The target is a carrier domain-containing protein from Actinokineospora, possibly one domain of a longer chain.

Target sequence, numbered sequentially from its first residue: MSGVPGGARTIEAVTRFVLERFLPDVPADELDPDLDLVAAGVLDSLGVLRLLTWLQDTYDVPAHEVDLVELRSVRAVARLAETPVRAG

Starting nanobody (VHH), also numbered sequentially: EVQLLESGGGLVQPGGSLRLSCAASGRTDGILIMAWFRQAPGKERELVSEIKYDGSTNYADSVKGRFTISRDNSKNTLYLQMNSLKPEDTAVYYCNALQWRGGLIGLYWGQGTLVTVSS

Co-folded model of the target and the binder:
């Protein structure tokens, strides 16, 4: 994991967002970036709305017609965040 | 795709009331949540209130007891009743909708409606 440019910082930012809004009792180093947030019940429809709003405001992510797989985990969200132009 | 059109903004004195509307059109099946956000000059956009498809609601602390979100399912229209308005409520208010349809998620915004609370 060490030395991935941009990815590690983005994963850290997404981790913080998820912990602060959905898992306030979990330490940051205990959230697996590959955990399925939907299957684990962490991310529901309200959570998706808030997450996409934050991504749009923070990373300019186009938030139309996003495949759920791109929101499934912190790592997936970080990859989406690092794709600032998603022209259809 | 979903189109959202806000209306009802305007100038009002402190203590007054306004009712905002947001009409949803287009491919509106699968809308799970509709929400109101607002953005005051120089500030980040903030969530004001949200309503889920099942009717459950949530409010920002700063508006609890003064604002009421509702929706008319037959008209695909979202409302925000704003009472006891304060100067700090001055902002552009945006309607927002989350749709899950066909395995895809979409977040859609209206263009906003300006609310000014000033004597």
């Amino acid at each position: 994991m060490s030395g991935v440019p941009g990815g590690a910082r983005t994963i850290e930012a997404v981790t913080r967002f998820v912990l602060e809004r959905f898992l306030p009792d979990v330490p940051a180093d205990e959230l697996d970036p590959d955990l399925d947030l939907v299957a684990a019940g962490v991310l529901d429809s309200l959570g998706v709305l808030r997450l996409l709003t934050w991504l749009q405001d923070t990373y300019d992510v186009p938030a139309h017609e996003v495949d759920l797989v791109e929101l499934r985990s912190v790592r997936a969200v970080a990859r989406l965040a690092e794709t600032p132009v998603r022209a259809g | 795709e979903v189109q959202l059109l806000e209306s009802g903004g305007g100038l009002v004195q402190p203590g007054g009331s306004l009712r905002l509307s947001c009409a949803a059109s287009g491919r509106t099946d699968g809308i799970l949540i509709m929400a109101w956000f607002r953005q005051a000059p120089g500030k980040e956009r903030e969530l004001v209130s949200e309503i889920k498809y099942d009717g459950s609601t949530n409010y920002a602390d700063s508006v609890k007891g003064r604002f009421t979100i509702s929706r008319d399912n037959s008209k695909n229209t979202l409302y925000l009743q704003m009472n006891s308005l304060k100067p700090e409520d001055t902002a552009v208010y945006y309607c927002n909708a989350l749709q899950w349809r066909g395995g895809l998620i979409g977040l859609y915004w209206g263009q906003g409606t300006l609310v000014t609370v000033s004597s």

Every structure and every binding outcome described here is a computational prediction, not a laboratory measurement.

The first variant carries Leu104Tyr, in CDR3 of the starting design, which serves as the parent. It is inferior by the score, and the parent is retained. In the parent, Leu104 packs against Glu65 and Asp67 of the target, a contact made by a purely hydrophobic side chain beside two acidic residues. With Tyr104 the model gives no trustworthy placement of the nanobody, so there are no new contacts to compare. Tyrosine is larger and carries a polar hydroxyl, but whether either property matters here cannot be read from this result.

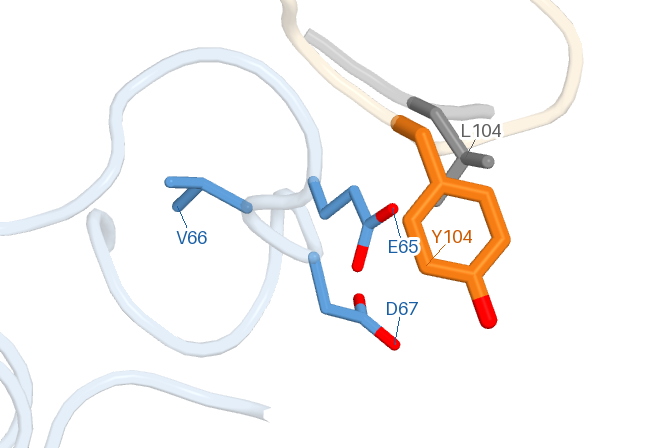
Close-up of Leu104Tyr with target residues Glu65, Val66 and Asp67; the old side chain is gray, the new one orange and the target's residues blue. In every panel, a dashed line is a polar contact in that particular model; the description keeps to bonds found in a majority of the models.

The next variant combines three mutations: Leu32Phe in CDR1, and Asn96Asp and Gly103Tyr in CDR3. It ranks level with the parent, which stays in place. Leu32 packs on target Ser45 in the parent, whereas Phe32 has no lasting contact. Residue 96 sits at the margin of Leu49 and Thr53 with either side chain. Tyr103 gains a backbone-to-backbone hydrogen bond with Leu68, and the binder's Trp100 now reaches Ser45 and Val48. Against this, Leu104 loses Glu65 and Asp67, and Ile105 loses its backbone hydrogen bond with Glu65. The gains and losses may offset one another, though the individual contributions cannot be separated.

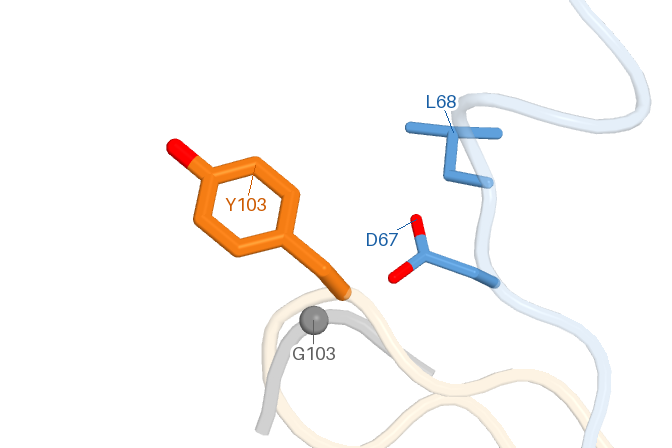
Close-up of Gly103Tyr with target residues Asp67 and Leu68.

Ile105Arg places a positive charge in the middle of CDR3. This variant is expected to be a weaker binder than the parent and is not adopted. Ile105 packs on Val48 and Leu68 of the target, while its backbone hydrogen-bonds with the backbones of Glu65 and Val66. The arginine variant has no reliable predicted pose, so the fate of these contacts is unknown. A plausible reason is that a charged side chain is poorly suited to a hydrophobic surface formed by valine and leucine.

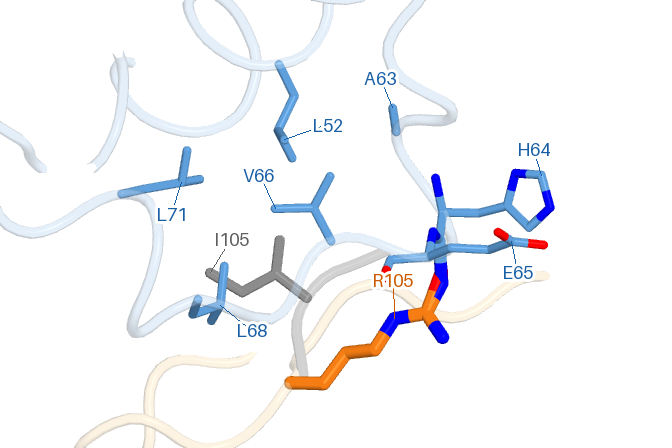
Close-up of Ile105Arg with target residues Leu52, Ala63, His64, Glu65, Val66, Leu68 and Leu71.

Two aromatic substitutions come together in the following variant: Ile33Tyr in CDR1 and Tyr108Trp in CDR3. The pair ranks lower than the parent, which is kept. Ile33 normally packs on Ser45, Leu46 and Leu49, and Tyr108 on His64. Neither new side chain can be placed with confidence. Both mutations enlarge the side chain, so crowding is possible, but the result does not show which of the two is responsible.

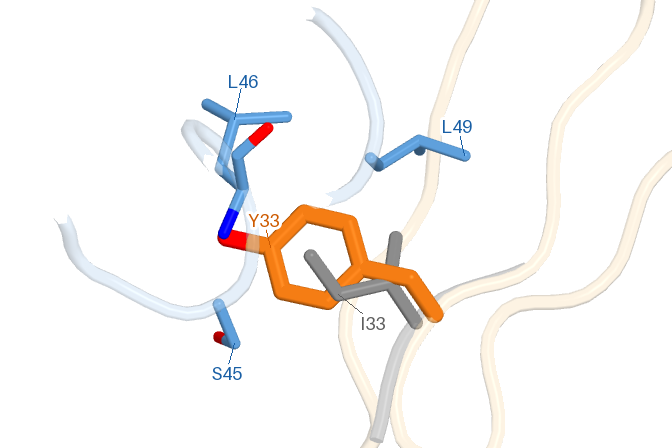
Close-up of Ile33Tyr with target residues Ser45, Leu46 and Leu49.

Ile105Tyr returns to the centre of CDR3, this time with an aromatic residue. The variant is superior by the score and becomes the new parent. Tyr105 keeps the packing on Val48 and Leu68 and extends it to Leu71, and the backbone hydrogen bonds with Glu65 and Val66 persist. Nearby, Leu104 gains contact with Val66, while the salt bridge between the binder's Glu50 and the target's Arg50 disappears. The broader hydrophobic contact of the larger aromatic ring probably outweighs that loss.

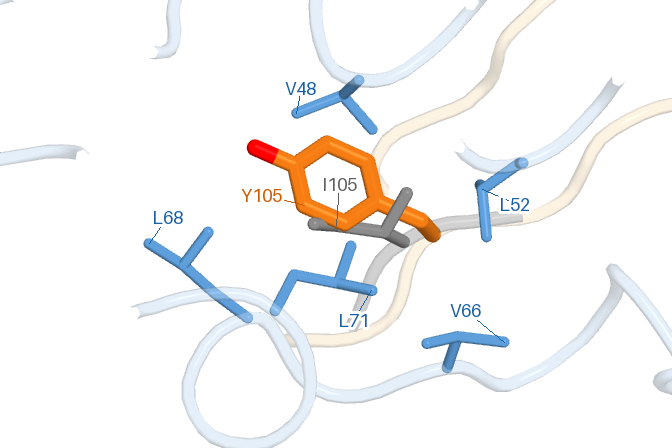
Close-up of Ile105Tyr with target residues Val48, Leu52, Val66, Leu68 and Leu71.

In CDR2, Tyr53Asp exchanges an aromatic side chain for a small acidic one. The variant is expected to be a stronger binder and replaces the parent. Residue 53 has no steady contact with the target either before or after the change, and no neighbouring contact shifts. The contacts therefore leave the improvement unexplained, and any benefit must be indirect or lie beyond what they capture.

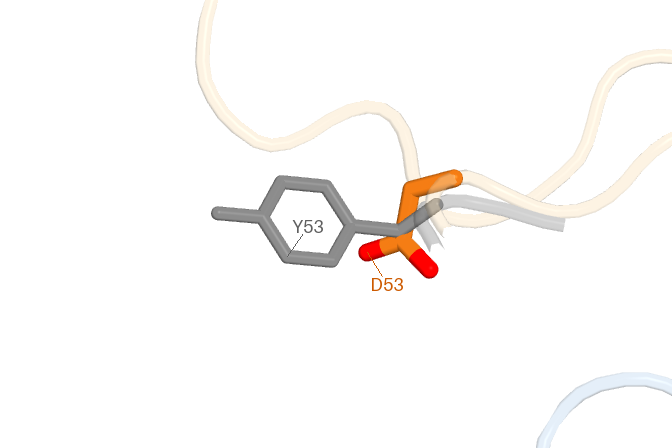
Close-up of Tyr53Asp; no target residue is close enough to be drawn.

Tyr105Thr puts a small, polar side chain at the CDR3 position that now holds tyrosine. It ranks far lower, and the parent remains Tyr105. Thr105 still touches Val48 and Leu68, adds Val66, and has backbone hydrogen bonds with both Glu65 and Val66, but it no longer reaches Leu71. Trp100 gains Ser45 and Val48, Gly103 gains a backbone hydrogen bond with Leu68, and Leu104 gives up Val66. Since the list of contacts is hardly shorter, the likeliest explanation is the reduced hydrophobic surface of threonine, which offers less to this leucine-rich patch.

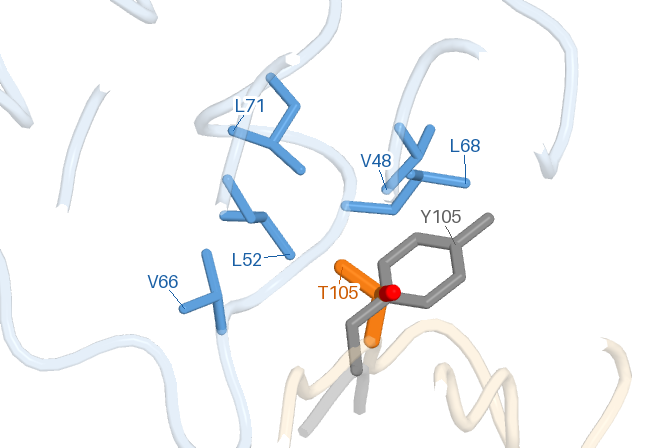
Close-up of Tyr105Thr with target residues Val48, Leu52, Val66, Leu68 and Leu71.

At the end of CDR1, Ala35His introduces a much bulkier and more polar residue. This variant is far inferior by the score and is set aside. Ala35 lies only at the edge of target Leu49; His35 packs on it directly. The surroundings pay for this contact: Ile33 loses Leu46 and Leu49, and Phe37 loses Thr53, although Trp100 gains Leu68 and Leu107 gains Leu49. The histidine probably takes up space that the neighbouring hydrophobic side chains need.

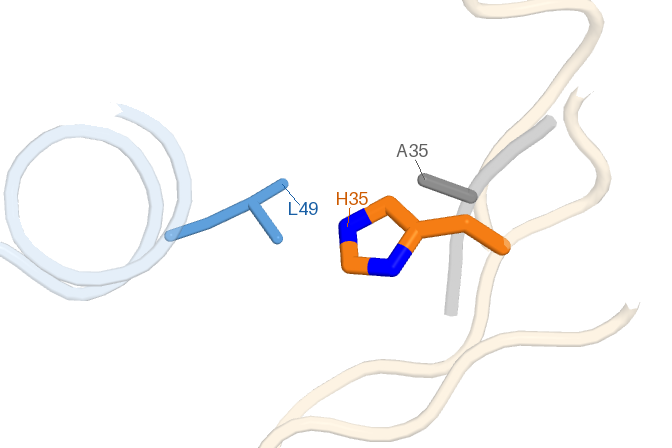
Close-up of Ala35His with target residue Leu49.

Three CDR3 mutations follow as a group: Gly103Val, Tyr105Leu and Gly106Pro. The variant is expected to be a much weaker binder, and the parent is unchanged. In that parent, Gly103 lies close to Asp67, Tyr105 packs on Val48, Leu68 and Leu71 and hydrogen-bonds through its backbone with Val66, and Gly106 skirts Ala63 and His64. No dependable pose is predicted for the triple variant. Replacing two flexible glycines, one of them with rigid proline, may prevent the loop from adopting its shape, but the share owed to Tyr105Leu remains unknown.

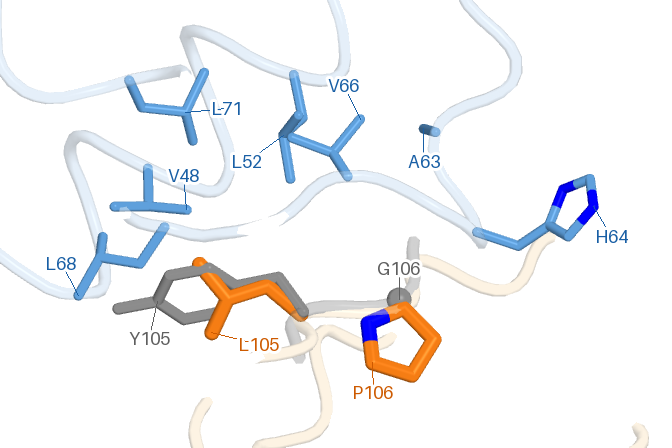
Close-up of Tyr105Leu and Gly106Pro with target residues Val48, Leu52, Ala63, His64, Val66, Leu68 and Leu71.

Thr28Ile changes a polar residue to a hydrophobic one near the start of CDR1. The variant is indistinguishable from the parent in rank and is not carried forward. Neither Thr28 nor Ile28 makes a steady contact with the target, which is consistent with the absence of any effect.

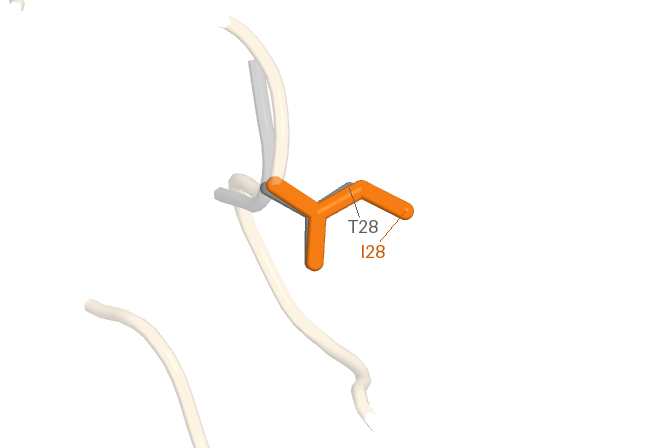
Close-up of Thr28Ile; no target residue is close enough to be drawn.

Tyr105Phe and Tyr108Ser, both in CDR3, are tested together. The variant matches the parent by the score, and the parent stays. Phe105 reproduces everything Tyr105 does: packing on Val48, Leu68 and Leu71, and a backbone hydrogen bond with Val66. Ser108, by contrast, loses the packing of Tyr108 on His64. The simplest reading is that neither the hydroxyl of Tyr105 nor the ring of Tyr108 contributes much, although two opposing effects could also cancel.

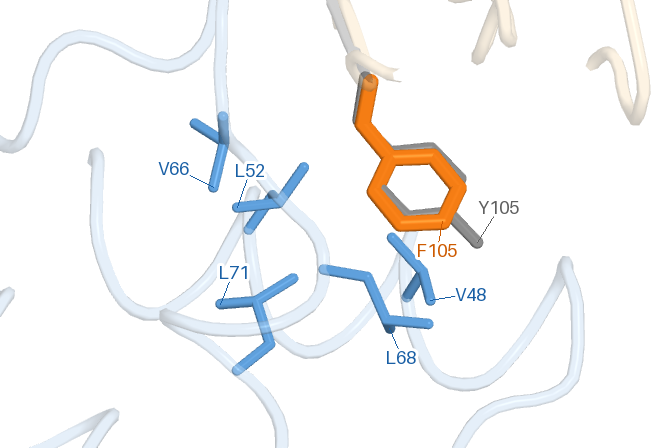
Close-up of Tyr105Phe with target residues Val48, Leu52, Val66, Leu68 and Leu71.

The next variant joins two CDR2 mutations, Asp54Gly and Asn58Gly, to Leu104Ile in CDR3. Its rank is essentially that of the parent, which is retained. Positions 54 and 58 have no steady contact with the target, with or without their side chains. Ile104 packs on Glu65, Val66 and Asp67 exactly as Leu104 does, and Trp100 gains contact with Leu68. Leucine and isoleucine are similar in size and polarity, which fits the preserved contacts, but this combination alone does not reveal the separate effects.

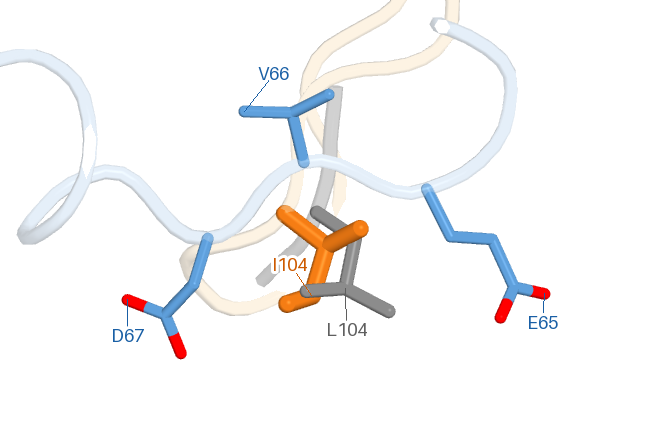
Close-up of Leu104Ile with target residues Glu65, Val66 and Asp67.

Ile33Trp in CDR1, Lys52Tyr in CDR2 and Leu104Ile in CDR3 make up another triple variant. It ranks far below the parent and is discarded. Ile33 packs on Leu46 and Leu49 in the parent, Lys52 lies near Asp44, Ser45 and Leu46, and Leu104 covers Glu65, Val66 and Asp67. The predicted pose of the variant is too uncertain to say what replaces these contacts. Possible causes are the bulk of tryptophan and the loss of a positive charge near Asp44, which this variant cannot tell apart.

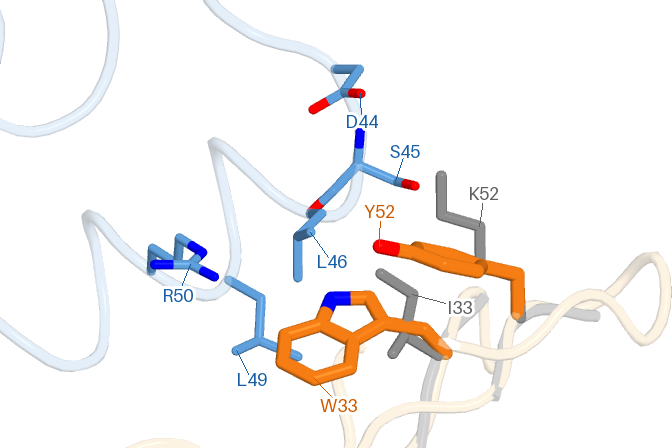
Close-up of Ile33Trp and Lys52Tyr, with the variant laid onto the earlier design's pose, and target residues Asp44, Ser45, Leu46, Leu49 and Arg50.

Asp54Gly and Asn58Gly reappear as a pair, without Leu104Ile. This variant is superior by the score and becomes the new parent. Neither position contacts the target steadily before or after mutation, so the contacts do not account for the gain. Comparison with the earlier triple suggests that Leu104Ile cancels the benefit of the two glycines, even though Ile104 appears to pack as well as leucine.

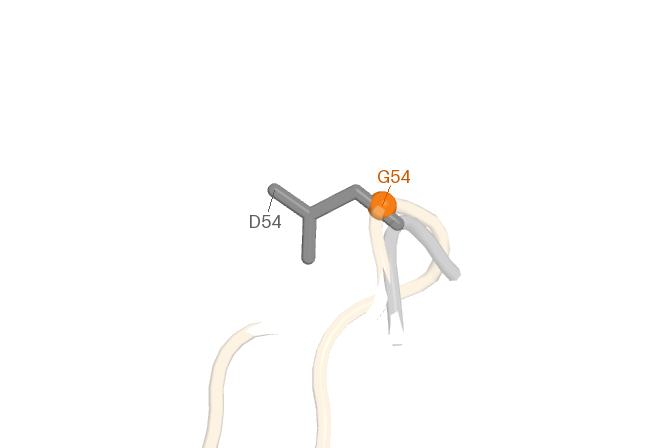
Close-up of Asp54Gly; no target residue is close enough to be drawn.

Ile33Asn in CDR1 is now paired with Tyr105Phe in CDR3. The variant is expected to bind far more weakly, and the parent is kept. Asn33 forms a hydrogen bond to Ser45 and still packs on Ser45 and Leu46, but it loses Leu49. Phe105 preserves all of the packing and backbone hydrogen bonds of Tyr105, while Leu104 loses Val66. Suspicion falls on Asn33, a polar side chain in a largely hydrophobic contact, because Tyr105Phe also occurs in a variant that holds its rank; the pair itself does not prove it.

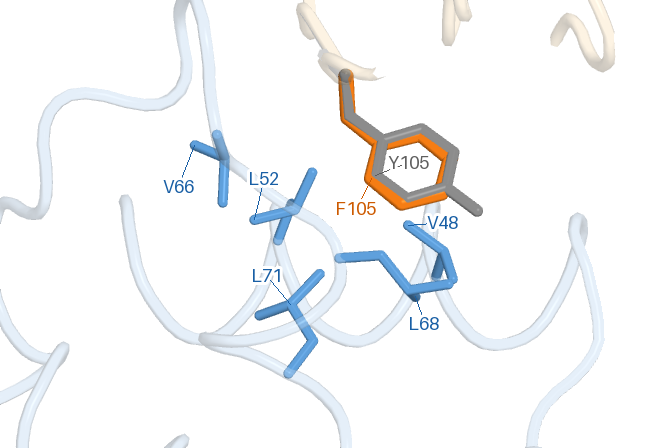
Close-up of Tyr105Phe with target residues Val48, Leu52, Val66, Leu68 and Leu71.

Leu104Tyr is tried again, now in a parent that carries Tyr105, Asp53, Gly54 and Gly58. It ranks on a par with this parent, which remains in place. Tyr104 packs on Glu65, Val66 and Asp67, just as Leu104 does. In the starting design the same mutation is inferior and yields no reliable pose, so its effect depends on the surrounding sequence. The position evidently can accept a larger, partly polar side chain here, but gains nothing from it.

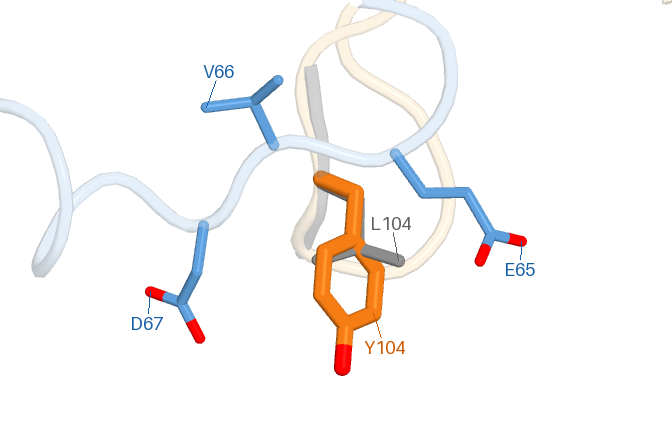
Close-up of Leu104Tyr with target residues Glu65, Val66 and Asp67.

Two CDR1 mutations, Thr28Ile and Ile33Val, form the next variant. No meaningful difference from the parent appears, and the parent is retained. Residue 28 again stays clear of the target. Val33 keeps Ser45 and Leu49 but gives up Leu46, as might be expected from a slightly shorter side chain. In compensation, Asn96 forms a hydrogen bond to Thr53 and Leu107 gains Leu49. As Thr28Ile is also neutral by itself, Ile33Val appears to cost little.

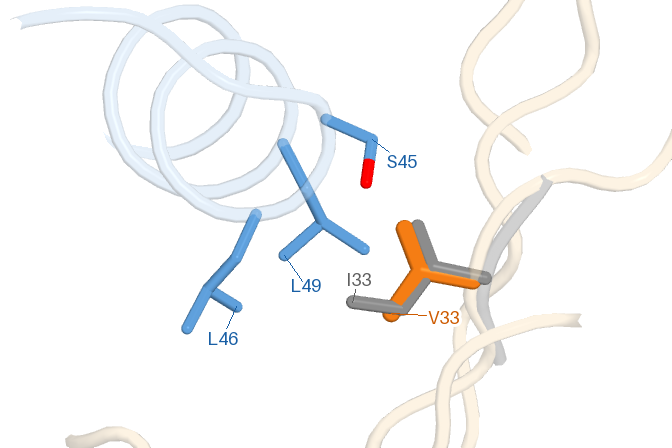
Close-up of Ile33Val with target residues Ser45, Leu46 and Leu49.

Asn96Ser, Tyr105Phe and Gly106Asp alter three CDR3 positions at once. The variant ranks higher than its parent and takes its place. Ser96 only grazes Leu49, on which Asn96 packs. Phe105 retains the contacts with Val48, Leu68 and Leu71 and the backbone hydrogen bonds with Glu65 and Val66. Asp106 packs on His64, and its side chain hydrogen-bonds to the backbone of Glu65; Gly106 has no side chain with which to do either. Leu104 loses Val66 and Tyr108 loses His64. The new polar contact of Asp106 is the most visible candidate for the gain, but the three mutations are not separated.

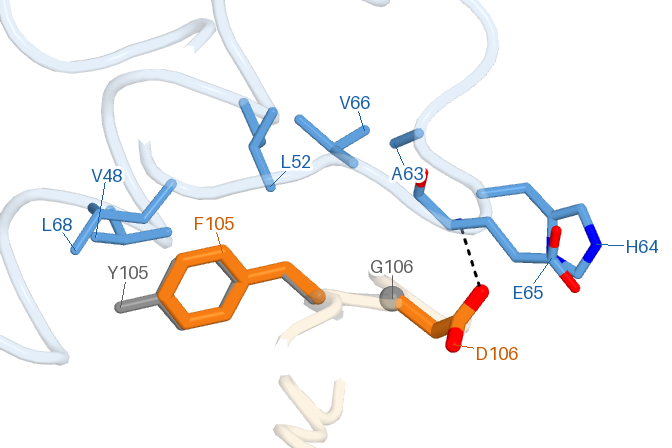
Close-up of Tyr105Phe and Gly106Asp with target residues Val48, Leu52, Ala63, His64, Glu65, Val66 and Leu68.

Ile33Trp is examined alone in this new parent. It is far inferior by the score, and the parent stands. Ile33 packs on Ser45, Leu46 and Leu49, whereas the tryptophan variant has no confidently predicted pose. The mutation is thus sufficient to cause a large predicted loss without Lys52Tyr or Leu104Ile, most likely because the side chain is too large for this site.

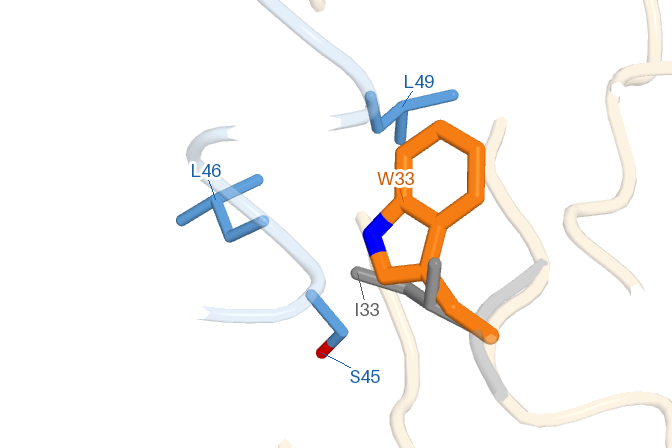
Close-up of Ile33Trp, with the variant laid onto the earlier design's pose, and target residues Ser45, Leu46 and Leu49.

The best design overall is the variant with Ser96, Phe105 and Asp106, which also carries Asp53, Gly54 and Gly58. It is expected to be a far stronger binder than the starting nanobody, and its interface is predicted with confidence.

Sequence of the best design: EVQLLESGGGLVQPGGSLRLSCAASGRTDGILIMAWFRQAPGKERELVSEIKDGGSTGYADSVKGRFTISRDNSKNTLYLQMNSLKPEDTAVYYCSALQWRGGLFDLYWGQGTLVTVSS

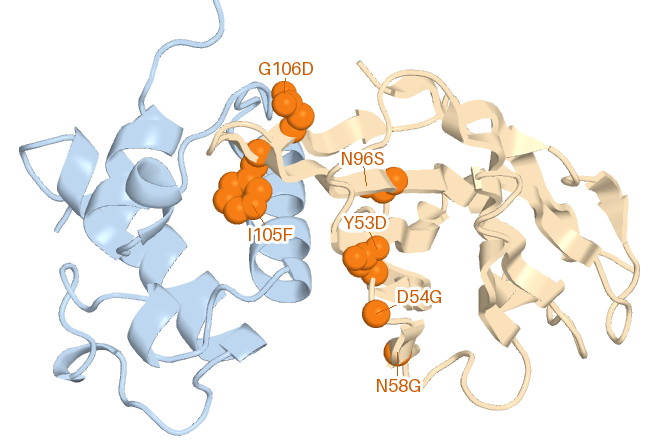
The whole final complex, with the target pale blue, the binder pale orange, and the side chains that differ from the start shown as orange spheres.

Taken together, the predictions favor a binder that covers the target's hydrophobic patch with well-sized, nonpolar side chains. Position 105 is central: an aromatic residue suits Val48, Leu68 and Leu71, with tyrosine better than isoleucine and phenylalanine apparently equivalent to tyrosine, though never tested alone. Threonine and arginine are best avoided there. Position 33 calls for a medium-sized aliphatic residue, isoleucine or probably valine, against Ser45, Leu46 and Leu49; tryptophan is strongly disfavored, and tyrosine and asparagine appear only in losing pairs. Position 35 should stay small.

At position 104, leucine is the safest choice beside Glu65 and Asp67, since isoleucine seems to carry a cost and tyrosine is neutral only in the later background. Aspartate at 106 is promising for its contacts with His64 and the backbone of Glu65, while proline there occurs only in a failed triple. In CDR2, Asp53 and the Gly54 and Gly58 pair are favored for reasons the contacts do not reveal. Leu98, Leu107 and Trp109 also hold the modelled interface, through Val48, Leu49, Leu52, Thr53 and Gln56 among others, but they are never varied, so their importance is inferred from contacts alone. The same applies to the salt bridges of Arg45 with Asp57 and Lys52 with Asp44 in the best design, which suggest that positive charge is useful at the acidic edge of the site rather than at its hydrophobic center.